An isoleucine sits on an exposed strand of the peptidase C4 domain of the Ornithogalum mosaic virus polyprotein, a nonpolar foothold among charged neighbors. This domain is the target of a 78-residue minibinder. All structures and outcomes here are computed predictions, not laboratory measurements.

Target: GKNLNRGLRDYNVVSNVVCRLTNESDGHSASLFGLGYGGYIITNRHLFKNNNGTLKVQSQHGDFIVKNTTQLKMVPVGKTDILIIRMPKDFPVLPQKLRFRAPANEDKVCLIASNFQERYVSSLVSETSSVYPVGNGEFWQHWISTKDGHCGLPLTSTKDGFIVGIHSLSTITNSKNFFASIPANFEEQYLAKLDQQDWTANWKYNPNEVSWNGLRLQE

Starting binder: MSEEERKELEKKAEELEKMARELLKERGFELEKFKARKRGDQYFESLKVDGKRIYFFVGDKLDLNEEDVENIIEMVRR

This is the structural model for those sequences.
Amino acid sequence: GKNLNRGLRDYNVVSNVVCRLTNESDGHSASLFGLGYGGYIITNRHLFKNNNGTLKVQSQHGDFIVKNTTQLKMVPVGKTDILIIRMPKDFPVLPQKLRFRAPANEDKVCLIASNFQERYVSSLVSETSSVYPVGNGEFWQHWISTKDGHCGLPLTSTKDGFIVGIHSLSTITNSKNFFASIPANFEEQYLAKLDQQDWTANWKYNPNEVSWNGLRLQE
Amino acid sequence: MSEEERKELEKKAEELEKMARELLKERGFELEKFKARKRGDQYFESLKVDGKRIYFFVGDKLDLNEEDVENIIEMVRR
Repeated sequence: GKNLNRGLRDYNVVSNVVCRLTNESDGHSASLFGLGYGGYIITNRHLFKNNNGTLKVQSQHGDFIVKNTTQLKMVPVGKTDILIIRMPKDFPVLPQKLRFRAPANEDKVCLIASNFQERYVSSLVSETSSVYPVGNGEFWQHWISTKDGHCGLPLTSTKDGFIVGIHSLSTITNSKNFFASIPANFEEQYLAKLDQQDWTANWKYNPNEVSWNGLRLQE
Repeated sequence: MSEEERKELEKKAEELEKMARELLKERGFELEKFKARKRGDQYFESLKVDGKRIYFFVGDKLDLNEEDVENIIEMVRR
């Protein structure tokens, strides 16, 4: 075939940077996933509905606790459900090998995860799915079976191994699944200019800043 | 950081290490390494517990309480 890597693809570059994130605040706890990228983590905005607690980060490269999340600096990504967190300097510097692009109608995707067992870590790769845009495309539908804790896991295109989104929400029955799409020029506008972003401490979650396109936030 | 401030940091760090070791030991965990440092006006702690390394961004004062030890145990068990 024209793409010699389409039949066999090593997803360790993705699974290696999947982190489990737990935000605990005032008797509330939310857990989901994020993607490490150097000293930064890419995740869902809705993880920080409450931003006055403790963030726990578990990864293959180390575990980290932030006692007060109001001191973390964050930048939201356009009108998507995507947020970039700038971790403190003692946070392990993770690989910056991930590639990101907007999804396309012809993409086939899989979810990539890492198994956080005590004794060993392995890559987990889901079934494949077609994708379908919602409204203006800040969310796309996928058909991979998910559980409530799967938010933040990357949608990885089988065409080229690029991340095209992160799992964002499901219906109450988990019968419909949606991912927050990577916007066009994400690498150029965000990742290439991480030191120049409008980093905000004590960032406040505002769901009205996300283009839901008729979707209802499921919690 | 002045020499007096550094000595106070070292003394406080030793106190926190002793307390953490005792609390962890009561729960069946061994504190293998404890390190504290100050960068600007922020404090950081690094612990190694039963072979697992955990990093803490503590904030504007050096502290480690029972709730922190519980969080450490929870992460070590996972």

The binder's third strand pairs with the backbone of target D63, I65 and K67. Its second helix lies over target K56, and its first two strands reach toward target P88 and D90. Substitutions are always in the binder, and each design is made from and compared with the best design so far.

Design 1. Binder F56, on the third strand, rests against target I65 and K67, while binder V76, in the second helix, has no steady target contact. What do F56M and V76Y do together?

Prediction: Expected affinity decreases sharply, and the binder cannot be placed reliably. A bulky tyrosine might disturb the binder's own packing, but this pair cannot show which substitution is responsible. Neither is kept.

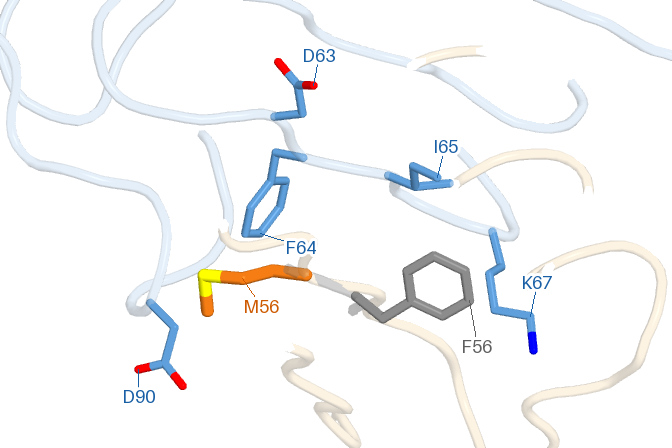
F56M near target I65 and K67, with the old side chain gray, the new one orange and target residues blue. In every panel, a dashed line is a polar contact in that particular model; the text counts only contacts that most of the models share.

Design 2. Binder F57 pairs with the backbone of target I65 and K67 and touches target V66, Q71 and P88. How does F57L fare?

Prediction: Modelled affinity is about unchanged, so phenylalanine stays. Leucine keeps the backbone bonds and the contact with target V66 but no longer reaches Q71 or P88. A smaller nonpolar side chain seems sufficient.

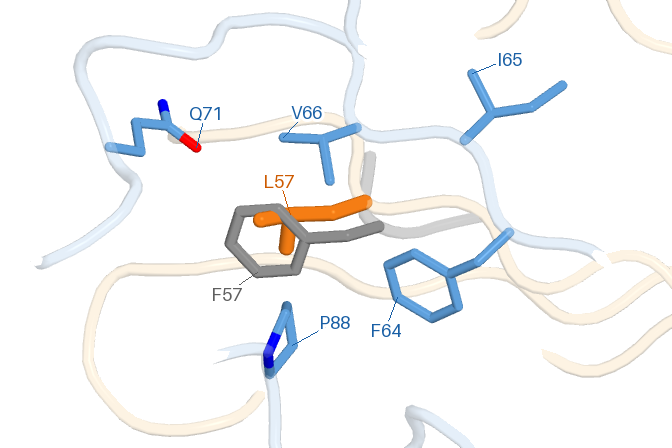
F57L among target F64, I65, V66, Q71 and P88.

Design 3. On the third strand, binder K52 forms a salt bridge with target D63. In the second helix, binder N71 hydrogen-bonds to target K56. What follows from K52H with N71Q?

Prediction: The pair is expected to hurt and is dropped. Histidine makes no steady contact, and glutamine only grazes target E24, T54, K56 and I65. Either lost polar interaction could contribute.

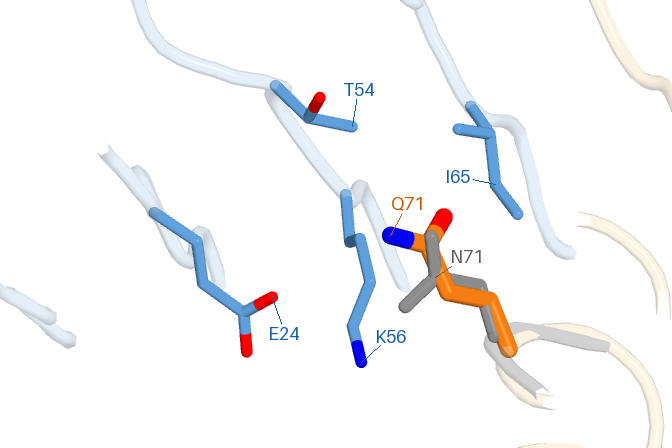
N71Q beside target E24, T54, K56 and I65.

Design 4. Binder R39, on the first strand, forms a salt bridge with target D90, and binder F57 lies against target V66, Q71 and P88. What about R39H with F57Q?

Prediction: Computed affinity decreases, and neither is kept. Histidine trades the salt bridge for contact with target K89. Glutamine preserves the strand pairing but puts a polar amide among nonpolar target F64, V66 and P88. Both changes are plausible costs.

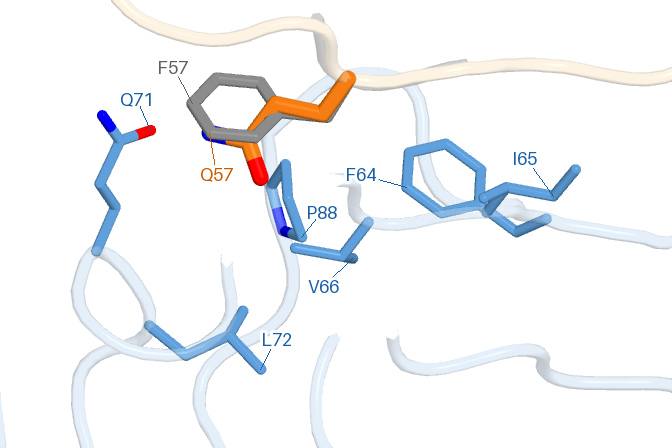
F57Q with target F64, V66, Q71 and P88.

Design 5. The binder's own D63, in a loop, only brushes target K67. What does D63W do?

Prediction: It probably decreases predicted affinity and is set aside. Tryptophan lies against target K67 and adds a backbone hydrogen bond to it. However, binder Y55 loses its backbone pairing with target D63, and binder N71 lets go of target K56, which may outweigh the gain.

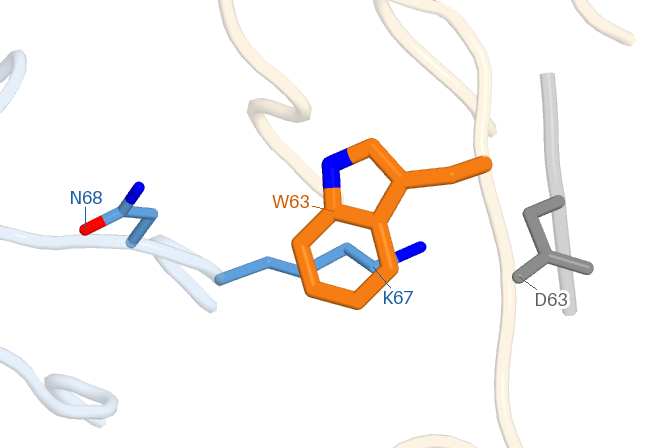
Binder substitution D63W beside target K67 and N68.

Design 6. Binder F44, on the second strand, covers target P88 and D90, while binder V58, on the third, grazes target K67. How do F44K and V58D fare?

Prediction: Together they are expected to hurt, and both are discarded. The new charges look complementary to target D90 and K67, yet no dependable binding arrangement emerges. Losing the ring against the proline may matter, though neither substitution is isolated.

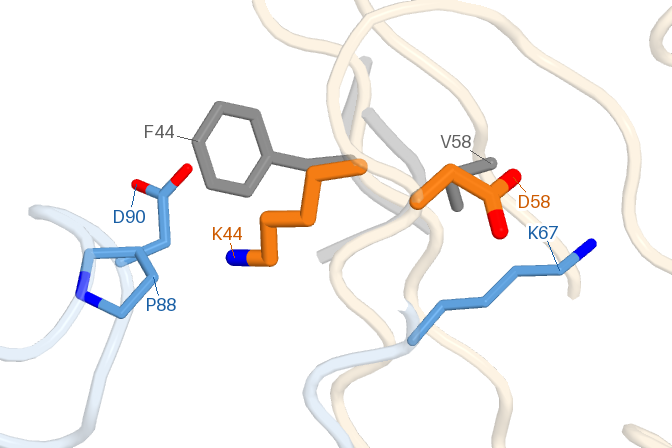
F44K and V58D with target K67, P88 and D90.

Design 7. Binder D68, in the second helix, forms a salt bridge with target K67, and binder F44 touches target P88 and D90. What happens with F44R and D68E?

Prediction: A large decrease in modelled affinity rules the pair out, and the binder's placement is again uncertain. This fits a need for a ring at position 44, although the longer glutamate could also be responsible.

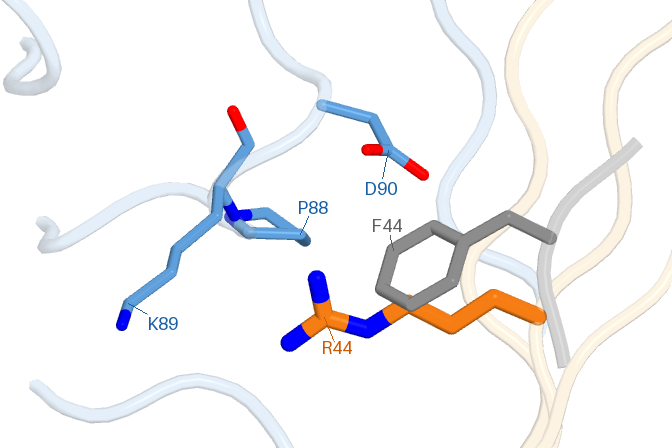
F44R near target P88, K89 and D90.

Design 8. Binder V58 and D63 both sit just within reach of target K67. What do V58N and D63Y achieve?

Prediction: Expected affinity stays about level, and neither is adopted. Both new residues touch and hydrogen-bond to target K67, but target D63 loses its bonds to binder K52 and Y55. Gains at one end of the strand may cancel losses at the other.

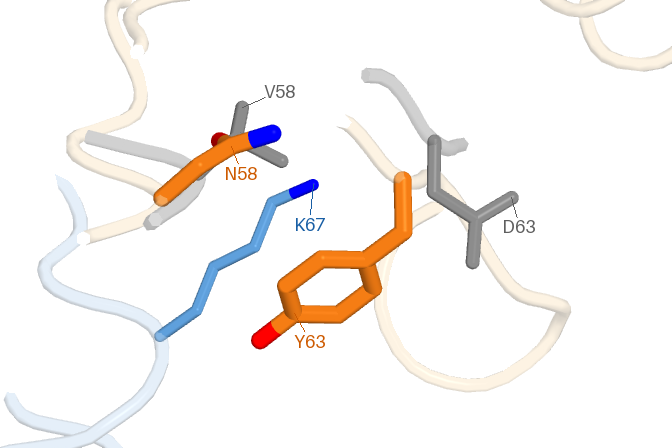
V58N and D63Y around target K67.

Design 9. Binder F56 lies against target I65 and K67. What does F56M do alone?

Prediction: Computed affinity increases greatly, making this the best design so far. Methionine touches the same two residues, while binder V58 settles against target K67 and binder R78 against target Q58. A flexible nonpolar chain may let the surfaces fit more closely than a rigid ring does. The result also points to V76Y as the problem in design 1.

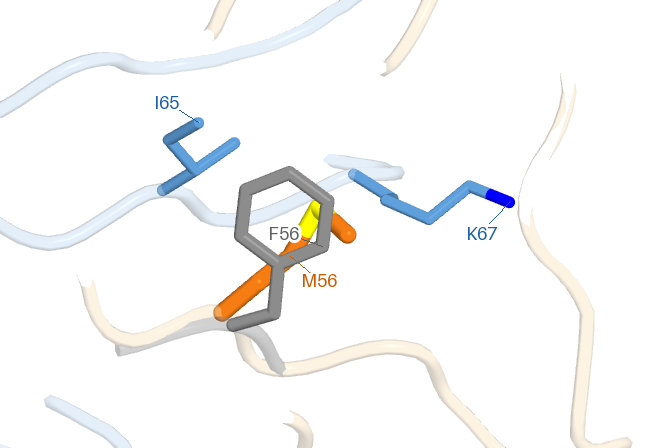
F56M against target I65 and K67.

Design 10. With M56 carried forward, the binder's terminal R78 touches and hydrogen-bonds to target Q58. What comes of R78Y?

Prediction: It is expected neither to help nor to hurt, so arginine stays. Tyrosine makes backbone hydrogen bonds with target Q58 and Q117, suggesting that the arginine side chain is replaceable.

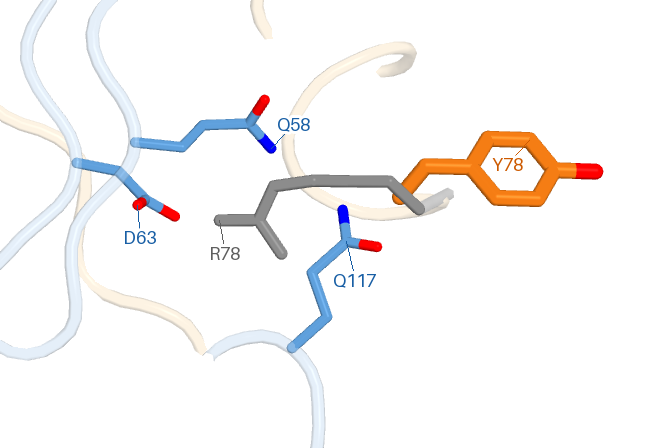
R78Y with target Q58, D63 and Q117.

Design 11. From the second helix, binder M75 reaches target K56, D63 and I65. How does M75E fare?

Prediction: Modelled affinity decreases steeply, and methionine stays. Glutamate touches target K56, Q58 and I65 but brings its negative charge close to target D63. Repulsion and the loss of nonpolar cover over the isoleucine probably outweigh any attraction to the lysine.

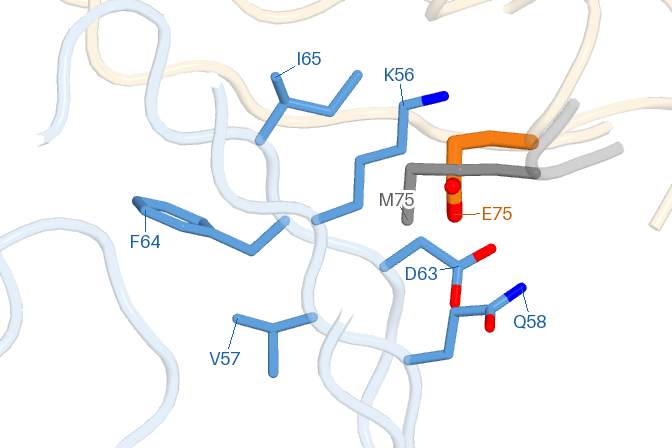
M75E among target K56, Q58, D63 and I65.

Design 12. Binder F44 contacts target P88 and D90, and binder E67, in the second helix, skims target T54. What results from F44W with E67K?

Prediction: Little changes in expected affinity, and the pair is left behind. Tryptophan hydrogen-bonds to target D90 but leaves P88, and the new lysine forms a salt bridge with target E24. Binder R37 loses its bridge to target D90, so the exchanges may balance.

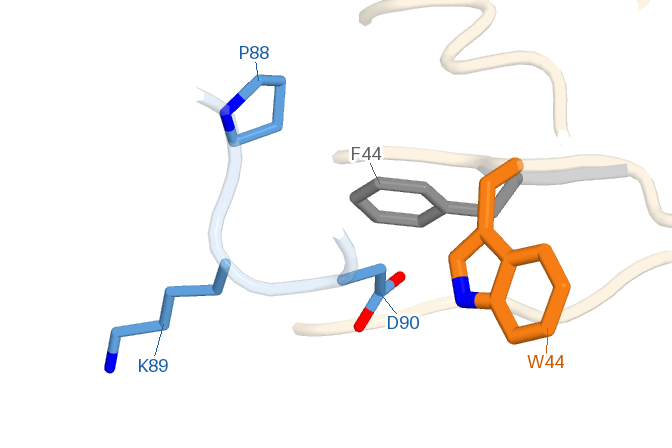
F44W beside target P88, K89 and D90.

Design 13. Binder N71 touches and hydrogen-bonds to target K56. What is the effect of N71T?

Prediction: This substitution is expected to hurt, so asparagine stays. Threonine contacts target K56 and I65 without the hydrogen bond. Since glutamine also misses that bond in design 3, asparagine's length and shape seem well suited here.

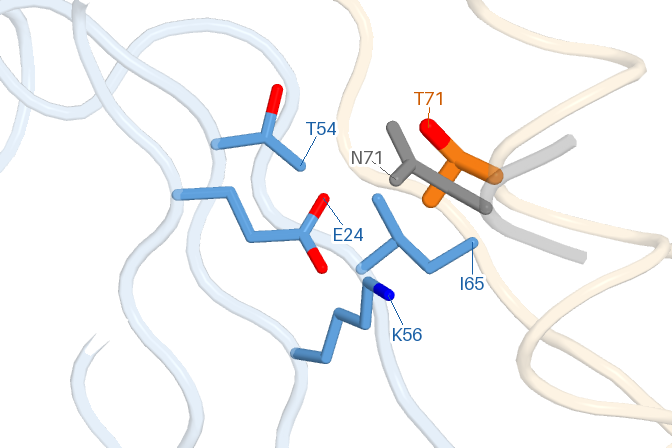
N71T near target E24, T54, K56 and I65.

Design 14. Binder Y55 pairs with the backbone of target D63 and I65 and leans on target F64, while binder V58 touches target K67. What about Y55H with V58A?

Prediction: Computed affinity holds roughly steady, and neither is retained. Both smaller residues keep those contacts, suggesting tolerant positions. Binder N71 loses its hydrogen bond here too, so either new contacts with target K67 and Q71 compensate, or that bond alone does not explain design 13.

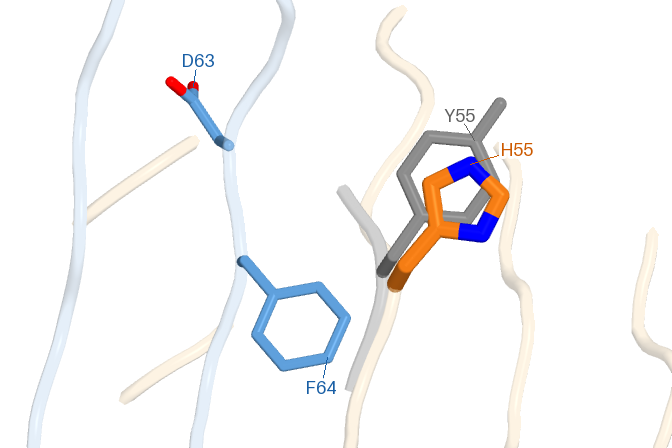
Y55H alongside target D63 and F64.

Design 15. Binder M56 rests on target I65 and K67, and binder R78 hydrogen-bonds to target Q58. What do M56Q and R78E do?

Prediction: They are expected to hurt badly and are dropped. The complex is too uncertain for its contacts to explain why. A polar amide may suit target I65 poorly, or glutamate may be repelled by target D63.

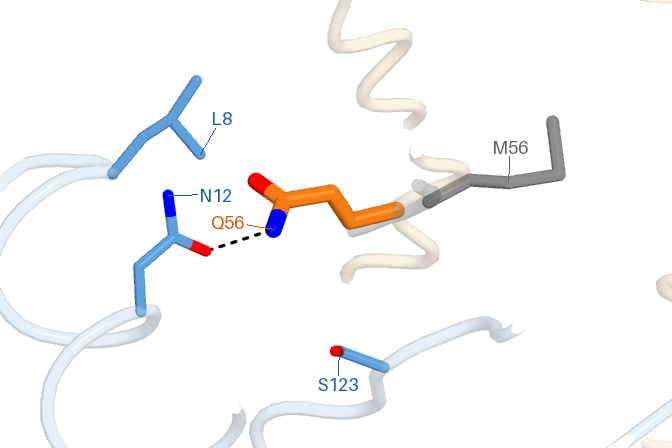
M56Q, with the old binder laid onto the new pose and target L8, N12 and S123 drawn.

Design 16. The ring of binder F44 lies over target P88 and D90. How does F44Y fare?

Prediction: Modelled affinity increases slightly, giving a new best design so far. Tyrosine keeps both contacts and hydrogen-bonds to the backbone of target K89. Unlike tryptophan, it adds a polar bond without giving up the proline, which may explain the small gain.

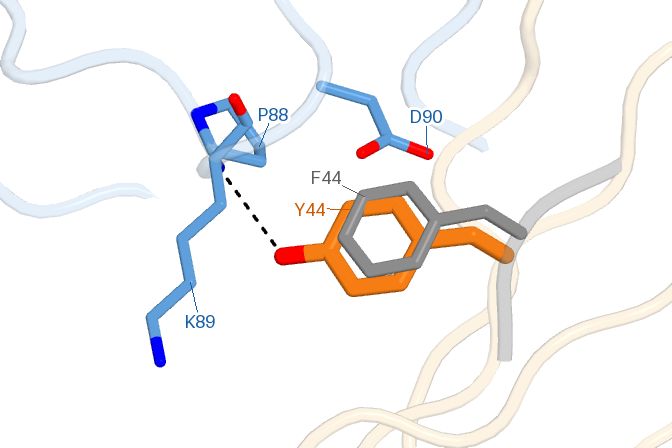
F44Y with target P88, K89 and D90.

Design 17. With Y44 and M56 in place, binder E45 on the second strand has no steady target contact, and binder Y55 lies along target D63, F64 and I65. What follows from E45L with Y55R?

Prediction: The pair is expected to help, and both are kept. Arginine preserves tyrosine's contacts and adds a hydrogen bond to the backbone of target D90. Leucine makes no steady target contact but might stabilize the binder's sheet. The gain cannot be assigned to either alone.

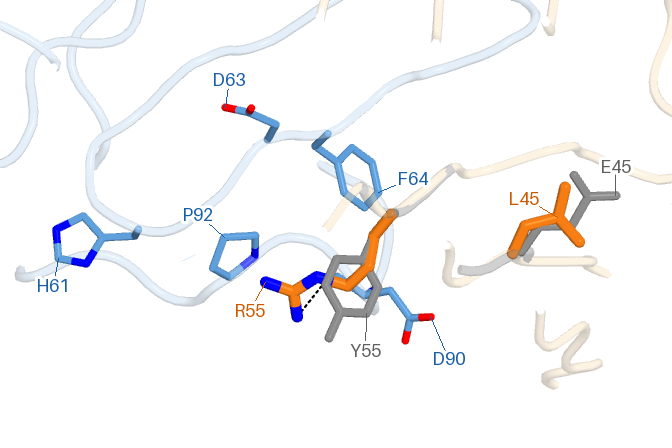
Y55R and E45L with target H61, D63, F64, D90 and P92.

The best design overall is design 17, carrying F44Y, E45L, Y55R and F56M. Its interface is confidently modelled, and its predicted affinity is far above that of the starting binder.

Final binder: MSEEERKELEKKAEELEKMARELLKERGFELEKFKARKRGDQYYLSLKVDGKRIRMFVGDKLDLNEEDVENIIEMVRR

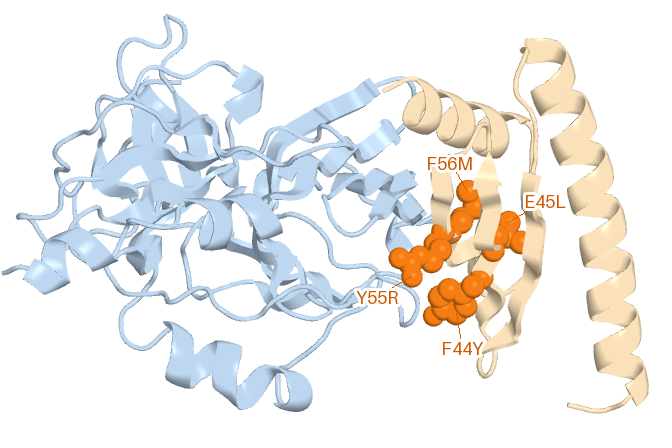
The whole final complex, with the target pale blue, the binder pale orange and side chains that differ from the start as orange spheres.

The predictions favor a binder whose positions 55 and 57 pair with the backbone of target D63, I65 and K67, with nonpolar side chains gathered around target I65. Binder I54, M56 and M75 supply that cover, and methionine at 56 gives the clearest single gain. Binder position 57 suits phenylalanine or leucine against target V66, and position 44 suits an aromatic ring near target P88 and D90, with tyrosine slightly ahead.

Around this center, the predictions favor asparagine at binder 71 facing target K56, and arginine at 55 together with leucine at 45. Binder positions 58 and 78 accept some neutral replacements. The changes to avoid are a negative charge at 75, threonine at 71 and probably tyrosine at 76 or tryptophan at 63. Positive charges at 44 and glutamine at 56 or 57 are also suspect, though each appears only in a pair. Extra contacts with target K67 bring no reliable predicted gain when strand pairing is lost in exchange.